The binding site on this target, a maltose/galactoside acetyltransferase domain-containing protein from Perkinsus, poses a problem of mixed chemistry. It is built mostly from loops, where acidic side chains and an arginine lie among hydrophobic groups, so a binder must cover nonpolar surface without stranding the charges beside it. All structures and outcomes here are computed, with binding predicted from a model's assessment of the interface.

Target sequence: MKASKEEYLSLMRNGKLFKLETEVFRQWYTRAKDLCRAYNEVSNNHNSTARREAILQDLLGSCGSRPDIEPPFRCDFGFNISIGDLFVAEPKLVILDASLVEIGNNVYCGQGVHFYAADHPRAASARATWAMFGRPIKIGDDVCIGANTVIMSGVNIGDGSVIEAGSIVTKDIPSHVVAGGNPCRVVKDIRSC

Starting 63-residue minibinder: MTEAEEAFQLLMEAIDEALRNPRVTESDKDFARMVREGAENKAGNAGYLKKRLRRIRRVLASA

This is the structural model for those sequences.
């Protein structure tokens, strides 16, 4: 049983195809859907912060101190997501974590940021089986991601970088730069300023 | 003064008030110190700063 779970996790983490209709993956997907719904239904009151943090601790693979994710929030599995300390996200954060999504400390996401550590096969026969795969995404410490940015599968963003709003990030972004656009490109070096 | 500069100044003032307030818990004071340190890298981001300001003001209101 435990070895079986690790085998399924290995498929996800190593960019292998897996079938969502498989009972284990479907149960994991349903669990995450239910927890996201609970998260988004927490009423705003004096206890909302503690309740939301408790749900994130249950949902996510790991979660640092004082996460502040403004609902609504959605992810596919949750357990592939690791966030560091002091993560802040504005509403409509989406993390499709068919593979690992690792986010460092003191990261800010503007409204509507999407992490797509998920993809689908190009061949029609593979798509008919509900097969999917993903490549890991890694976000460094102190990164700011502007509103409505999409981070594609396999992308690494280096420490201290600023991604301008509306960007489509298809390639790695080095540390300590401003980058933006579709496709996202380095605009300037922050440290040289 | 830009919107971000104003938000940064207000945030730093609110953090200082929280750190001086004996009714603010040590856990919340630790949070305020972490926000102060983290905000230096985001001094130009008004959205971030306003969101942090709202959270620090909630700490003060609950004390």
């Amino acid at each position: 049983m435990k070895a079986s779970k690790e085998e399924y996790l290995s498929l996800m983490r190593n960019g292998k195809l897996f079938k969502l209709e498989t009972e284990v993956f479907r149960q994991w997907y349903t669990r995450a859907k239910d927890l996201c719904r609970a998260y988004n239904e927490v009423s705003n009151n004096h206890n909302s912060t503690a309740r939301r943090e408790a749900i994130l601790q249950d949902l996510l693979g790991s979660c640092g101190s004082r996460p502040d994710i403004e609902p609504p929030f959605r992810c596919d599995f949750g357990f592939n997501i690791s966030i560091g300390d002091l993560f802040v996200a504005e509403p409509k954060l989406v993390i499709l974590d068919a593979s690992l999504v690792e986010i460092g400390n003191n990261v800010y996401c503007g409204q509507g940021v999407h992490f797509y550590a998920a993809d689908h096969p190009r061949a029609a026969s593979a798509r008919a089986t509900w097969a999917m795969f993903g490549r890991p995404i890694k976000i460094g410490d102190d990164v700011c991601i502007g509103a409505n940015t999409v981070i594609m599968s396999g992308v690494n963003i280096g420490d201290g970088s600023v991604i301008e709003a509306g960007s489509i990030v298809t390639k790695d972004i080095p540390s300590h730069v401003v980058a933006g656009g579709n496709p996202c490109r380095v605009v300037k070096d922050i440290r040289s300023c | 003064m830009t919107e971000a500069e104003e938000a940064f100044q207000l945030l730093m003032e609110a953090i200082d008030e929280a750190l001086r307030n004996p009714r603010v818990t040590e856990s919340d004071k630790d949070f305020a110190r972490m926000v102060r340190e983290g905000a230096e890298n985001k001094a130009g981001n008004a959205g971030y700063l306003k969101k942090r300001l709202r959270r620090i003001r909630r700490v003060l209101a609950s004390a």

The binder's second helix runs past the target's Arg66, Leu86, Asn106 and Asp142, while its third faces Asp68, Glu70, Val88, Glu90 and Tyr108. Each round mutates the best binder so far, called the working design, and is compared with it.

## Round 1

N45D, K51T and R52L are predicted to impair binding severely. The model cannot place the variant reliably. Previously, Asn45 rested against the target's Tyr108, Lys51 formed salt bridges with its Asp68 and Glu70, and Arg52 hydrogen-bonded to its Leu86 backbone. Removing positive charge and adding negative charge plausibly suits this acidic surface poorly.

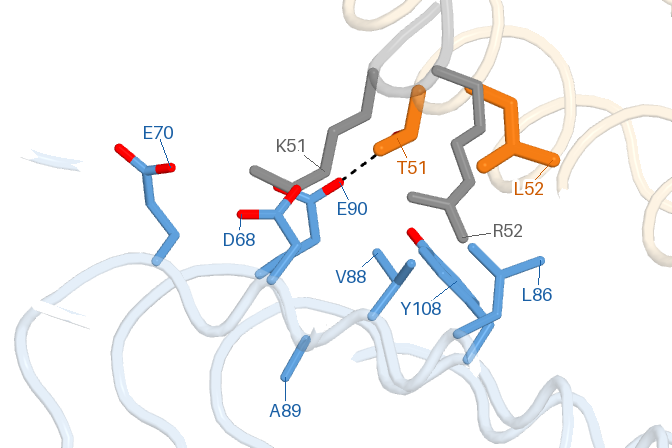
K51T and R52L near target Asp68, Glu70 and Leu86, with old side chains gray, new ones orange and target residues blue. Here and below, any dashes link polar atoms that lie close in one sampled model; a bond that most other predictions lack is treated as absent in the text.

## Round 2

With N45V, in the loop between these helices, the modelled interaction gets weaker. Valine keeps the contact with the target's Tyr108 and adds one with its Cys144, so lost contacts do not explain the result. Asparagine may better suit the loop's shape.

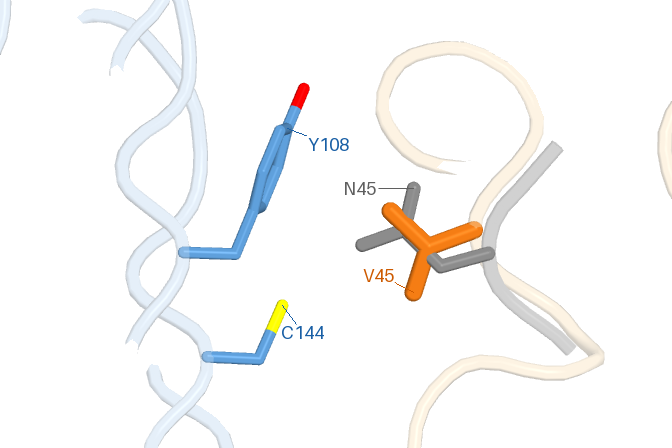
N45V beside target Tyr108 and Cys144.

## Round 3

S27R, K42R and R52T make the design much less likely to bind, by the model. Ser27 hydrogen-bonded to the target's Arg66, whereas Arg27 brings a like charge close to it. Arg42 keeps lysine's bond to the target's Asn106 backbone but leaves Tyr108, and Thr52 gives up the bond to Leu86. Any of these could contribute.

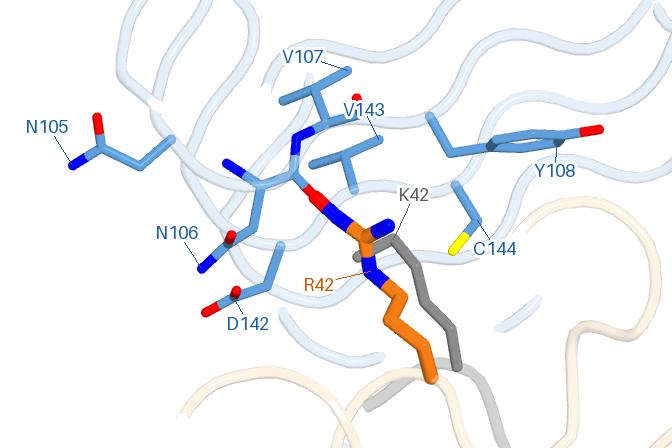
K42R near target Asn106, Tyr108 and Cys144.

## Round 4

The variant carrying K42R and R55K is predicted to bind far worse, and its position is uncertain. Both mutations preserve charge, which suggests that geometry matters: lysine may not reproduce the bridges from Arg55 to the target's Asp68 and Glu70, or arginine may fit poorly by its Asn106.

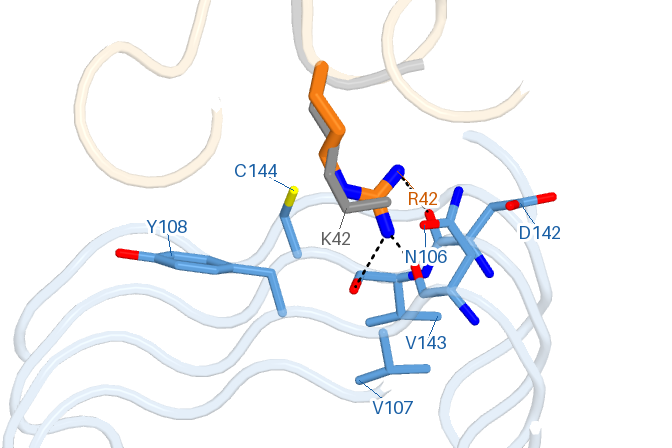
K42R among target Asn106, Tyr108 and Asp142.

## Round 5

G47P is predicted to strengthen binding and enters the working design. Glycine and proline both only graze the target's Glu90 and Tyr108, so the contacts offer no explanation. Proline restricts the backbone and may steady the start of the third helix.

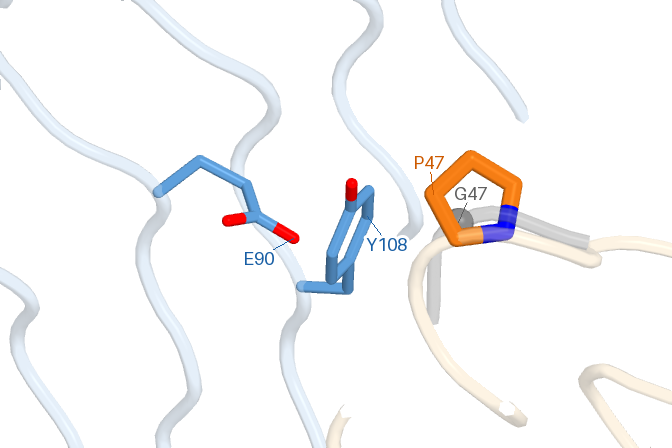
G47P near target Glu90 and Tyr108.

## Round 6

The modelled interaction gets much weaker with P47F, K51E and R55K. No dependable arrangement of the complex emerges. Glu51 puts a negative charge where lysine paired with the target's Asp68 and Glu70, making repulsion a likely factor, although the proline and Arg55 are replaced at the same time.

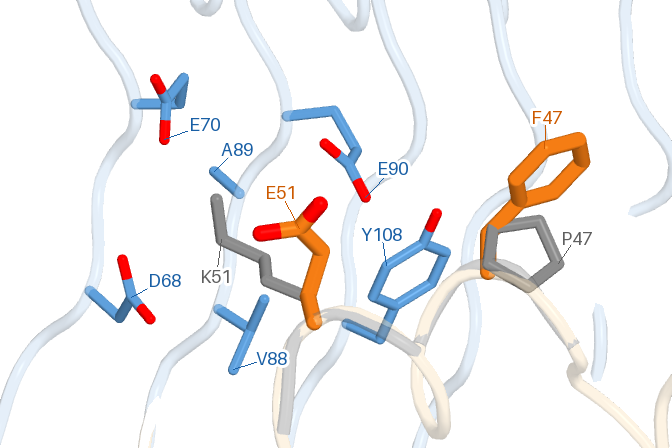
K51E and P47F laid onto the earlier design's pose, near target Asp68, Glu70 and Tyr108.

## Round 7

F31L alone is predicted to weaken binding sharply. Phe31, on the second helix, lies against the target's Arg66 and Leu86, while leucine reaches only Arg66. The binder's salt bridges from Asp28 to Arg66 and from Arg55 to Asp68 also disappear, as does its Asn45 contact with Tyr108. A broad aromatic ring probably supports the arginine better than a branched aliphatic group.

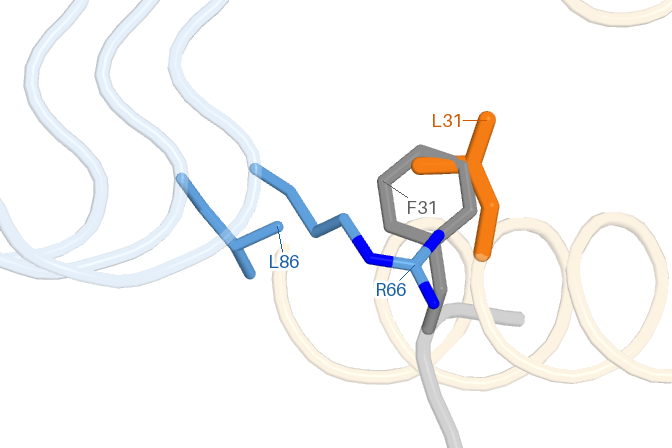
F31L beside target Arg66 and Leu86.

## Round 8

With D28A and N45S, the design is far less likely to bind, by the model, which finds no convincing placement for it. Alanine cannot form the salt bridge that Asp28 made with the target's Arg66, and serine offers its Tyr108 less surface than asparagine. The two effects cannot be separated.

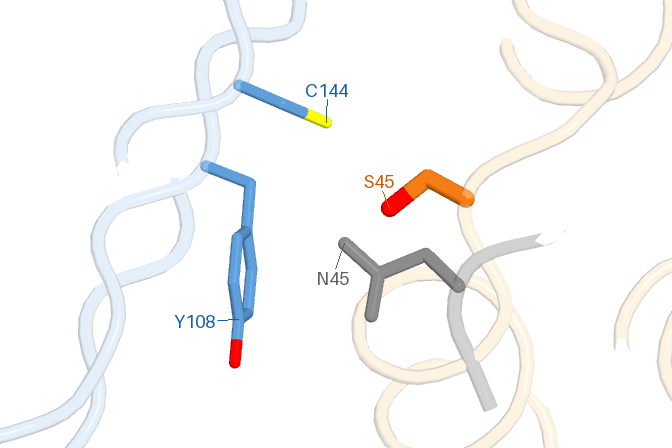
N45S near target Tyr108 and Cys144.

## Round 9

D28N, K42R and R52K are predicted to impair binding greatly. The docking is again unresolved. Although each mutation looks conservative, Asn28 lacks the charge that paired with the target's Arg66, and the other two alter side chains that hydrogen-bonded to its backbone at Asn106 and Leu86.

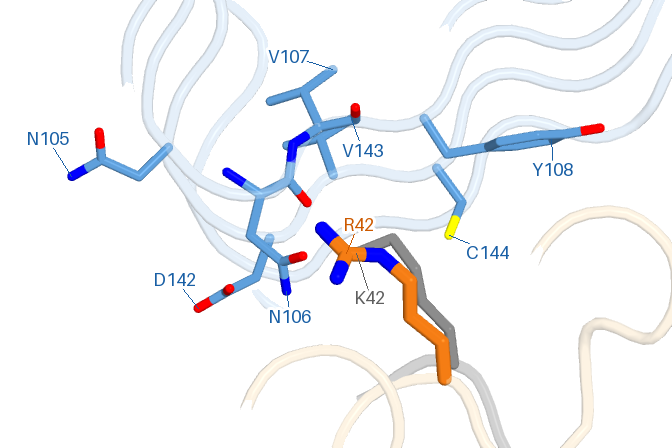
K42R laid onto the earlier design's pose, near target Asn106, Tyr108 and Cys144.

## Round 10

G38A and K51H are predicted to improve binding, and both are carried forward. His51 replaces lysine's salt bridges with hydrogen bonds to the target's Asp68 and Glu90, and nestles against Val88. Ala38 keeps glycine's backbone bond to the target's Asn106 and may stabilize the second helix. The binder's Lys42 gains a bond to the Asp142 backbone, while its Asp28 loses the bridge to Arg66. Neither mutation can be credited alone.

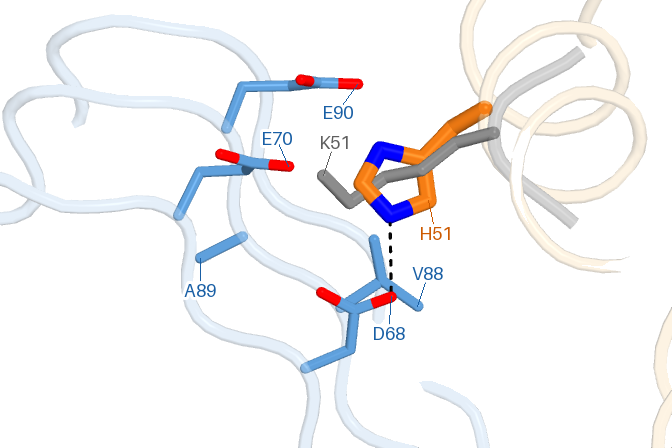
K51H among target Asp68, Glu70, Val88 and Glu90.

## Round 11

F31L, K42R and Y48L yield a variant predicted to bind much worse. The binder shifts on the target. Leu31 still meets the target's Arg66, but Arg42 abandons Asn106 for a salt bridge with Asp142, and Leu48 touches Asp142 where tyrosine lay against Tyr108. New bonds from the binder's Asn45 to the target backbone apparently do not compensate.

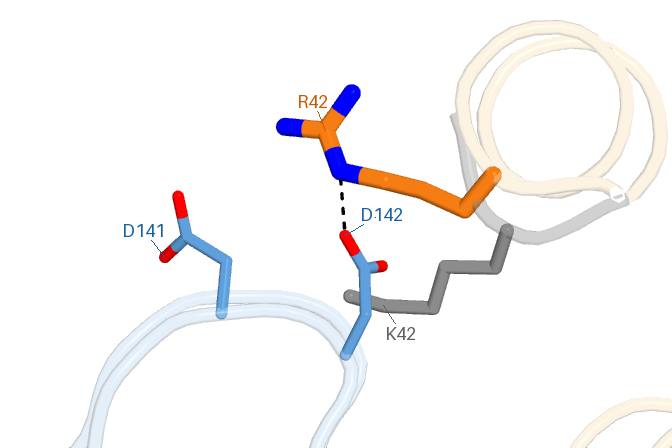
K42R near target Asp141 and Asp142, with the old binder laid onto the new pose.

## Round 12

H51L is predicted to weaken binding. Leucine retains the contact with the target's Val88 but cannot hydrogen-bond to Asp68 or Glu90. This single mutation suggests that histidine's polar ring suits a spot where nonpolar surface is bordered by acids.

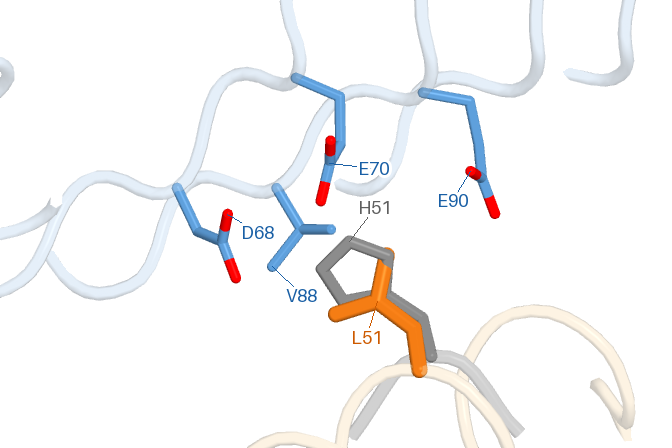
H51L among target Asp68, Glu70, Val88 and Glu90.

## Round 13

After K42Y, H51N and R54K, the design is less likely to bind, by the model. Tyr42 hydrogen-bonds to the target backbone at Asn106, Tyr108 and Val143. However, Asn51 keeps only the bond to Asp68, and Lys54 loses the salt bridge that Arg54 made with Glu90. Losses along the third helix may outweigh any benefit from tyrosine.

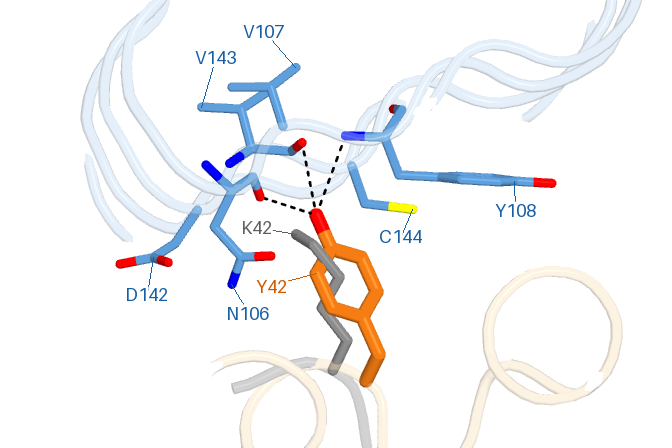
K42Y near target Asn106, Tyr108, Val143 and Cys144.

## Round 14

S27G, F31K and Y48W are predicted to impair binding heavily, leaving the binder's location in doubt. Glycine removes the Ser27 hydroxyl beside the target's Arg66, and lysine puts a positive charge where Phe31 touched that arginine. Tryptophan may also be too bulky against the target's Tyr108.

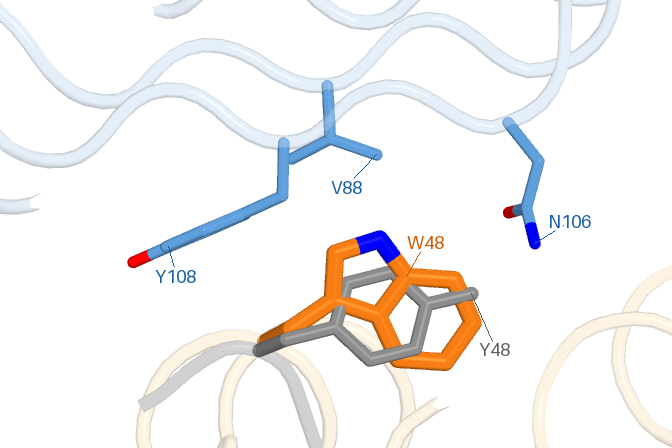
Y48W laid onto the earlier design's pose, near target Val88, Asn106 and Tyr108.

## Round 15

With M34R, N41K and K42H, the modelled interaction gets stronger, and all three join the working design. Arg34 keeps methionine's contact with the target's Leu86 and adds a salt bridge to Asp85 and a hydrogen bond to Ser65. Lys41 touches the target's Asp142 without asparagine's hydrogen bond, and His42 retains the Asn106 backbone bond and the Cys144 contact. The binder's Asp28 regains Arg66, while its Arg54 releases Glu90. Arg34 is a plausible source of the gain, but it is not tested alone.

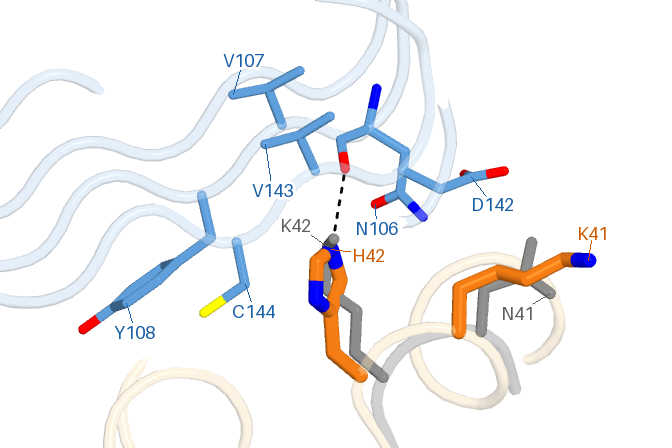
K42H and N41K near target Asn106, Asp142 and Cys144.

## What the predictions favor

The best design comes from round 15 and carries M34R, G38A, N41K, K42H, G47P and K51H. It is predicted to bind far better than the start, with a confidently modelled interface.

Final sequence: MTEAEEAFQLLMEAIDEALRNPRVTESDKDFARRVREAAEKHAGNAPYLKHRLRRIRRVLASA

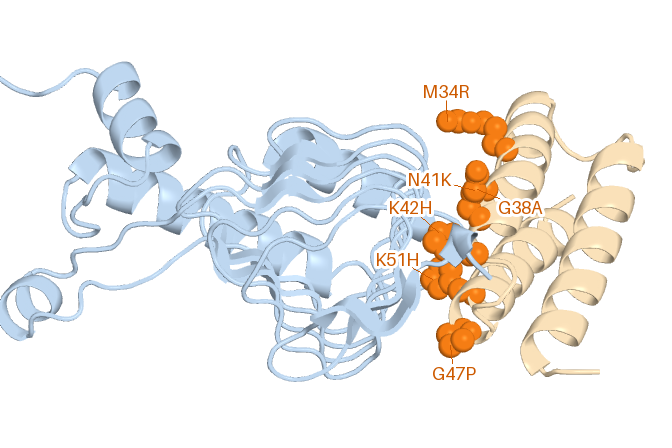
The final complex, with the target pale blue, the binder pale orange and side chains that differ from the start as orange spheres.

Around the target's Arg66, the predictions favor a binder with a small hydrogen-bonding residue at 27, an acid at 28 and an aromatic ring at 31, with the clearest evidence for Phe31. Positive charge at 27 or 31 appears only in designs predicted to bind much worse.

The target's acidic groups favor basic or hydrogen-bonding partners: the binder's Arg34 for Asp85, His51 for Asp68 and Glu90, and Arg55 for Asp68 and Glu70. Its loop backbone takes hydrogen bonds from the binder's Ala38 backbone and His42 at Asn106, and from Arg52 at Leu86. The binder's Asn45 and Tyr48 cover the target's Tyr108, with proline preferred over glycine nearby at 47.

The predictions argue against leucine at 31 or 51 and valine at 45. Arginine at 42, lysine at 55, glutamate at 51 and replacements of Asp28, Tyr48 or Arg52 also accompany large predicted losses, though always alongside other mutations, so these are best avoided provisionally.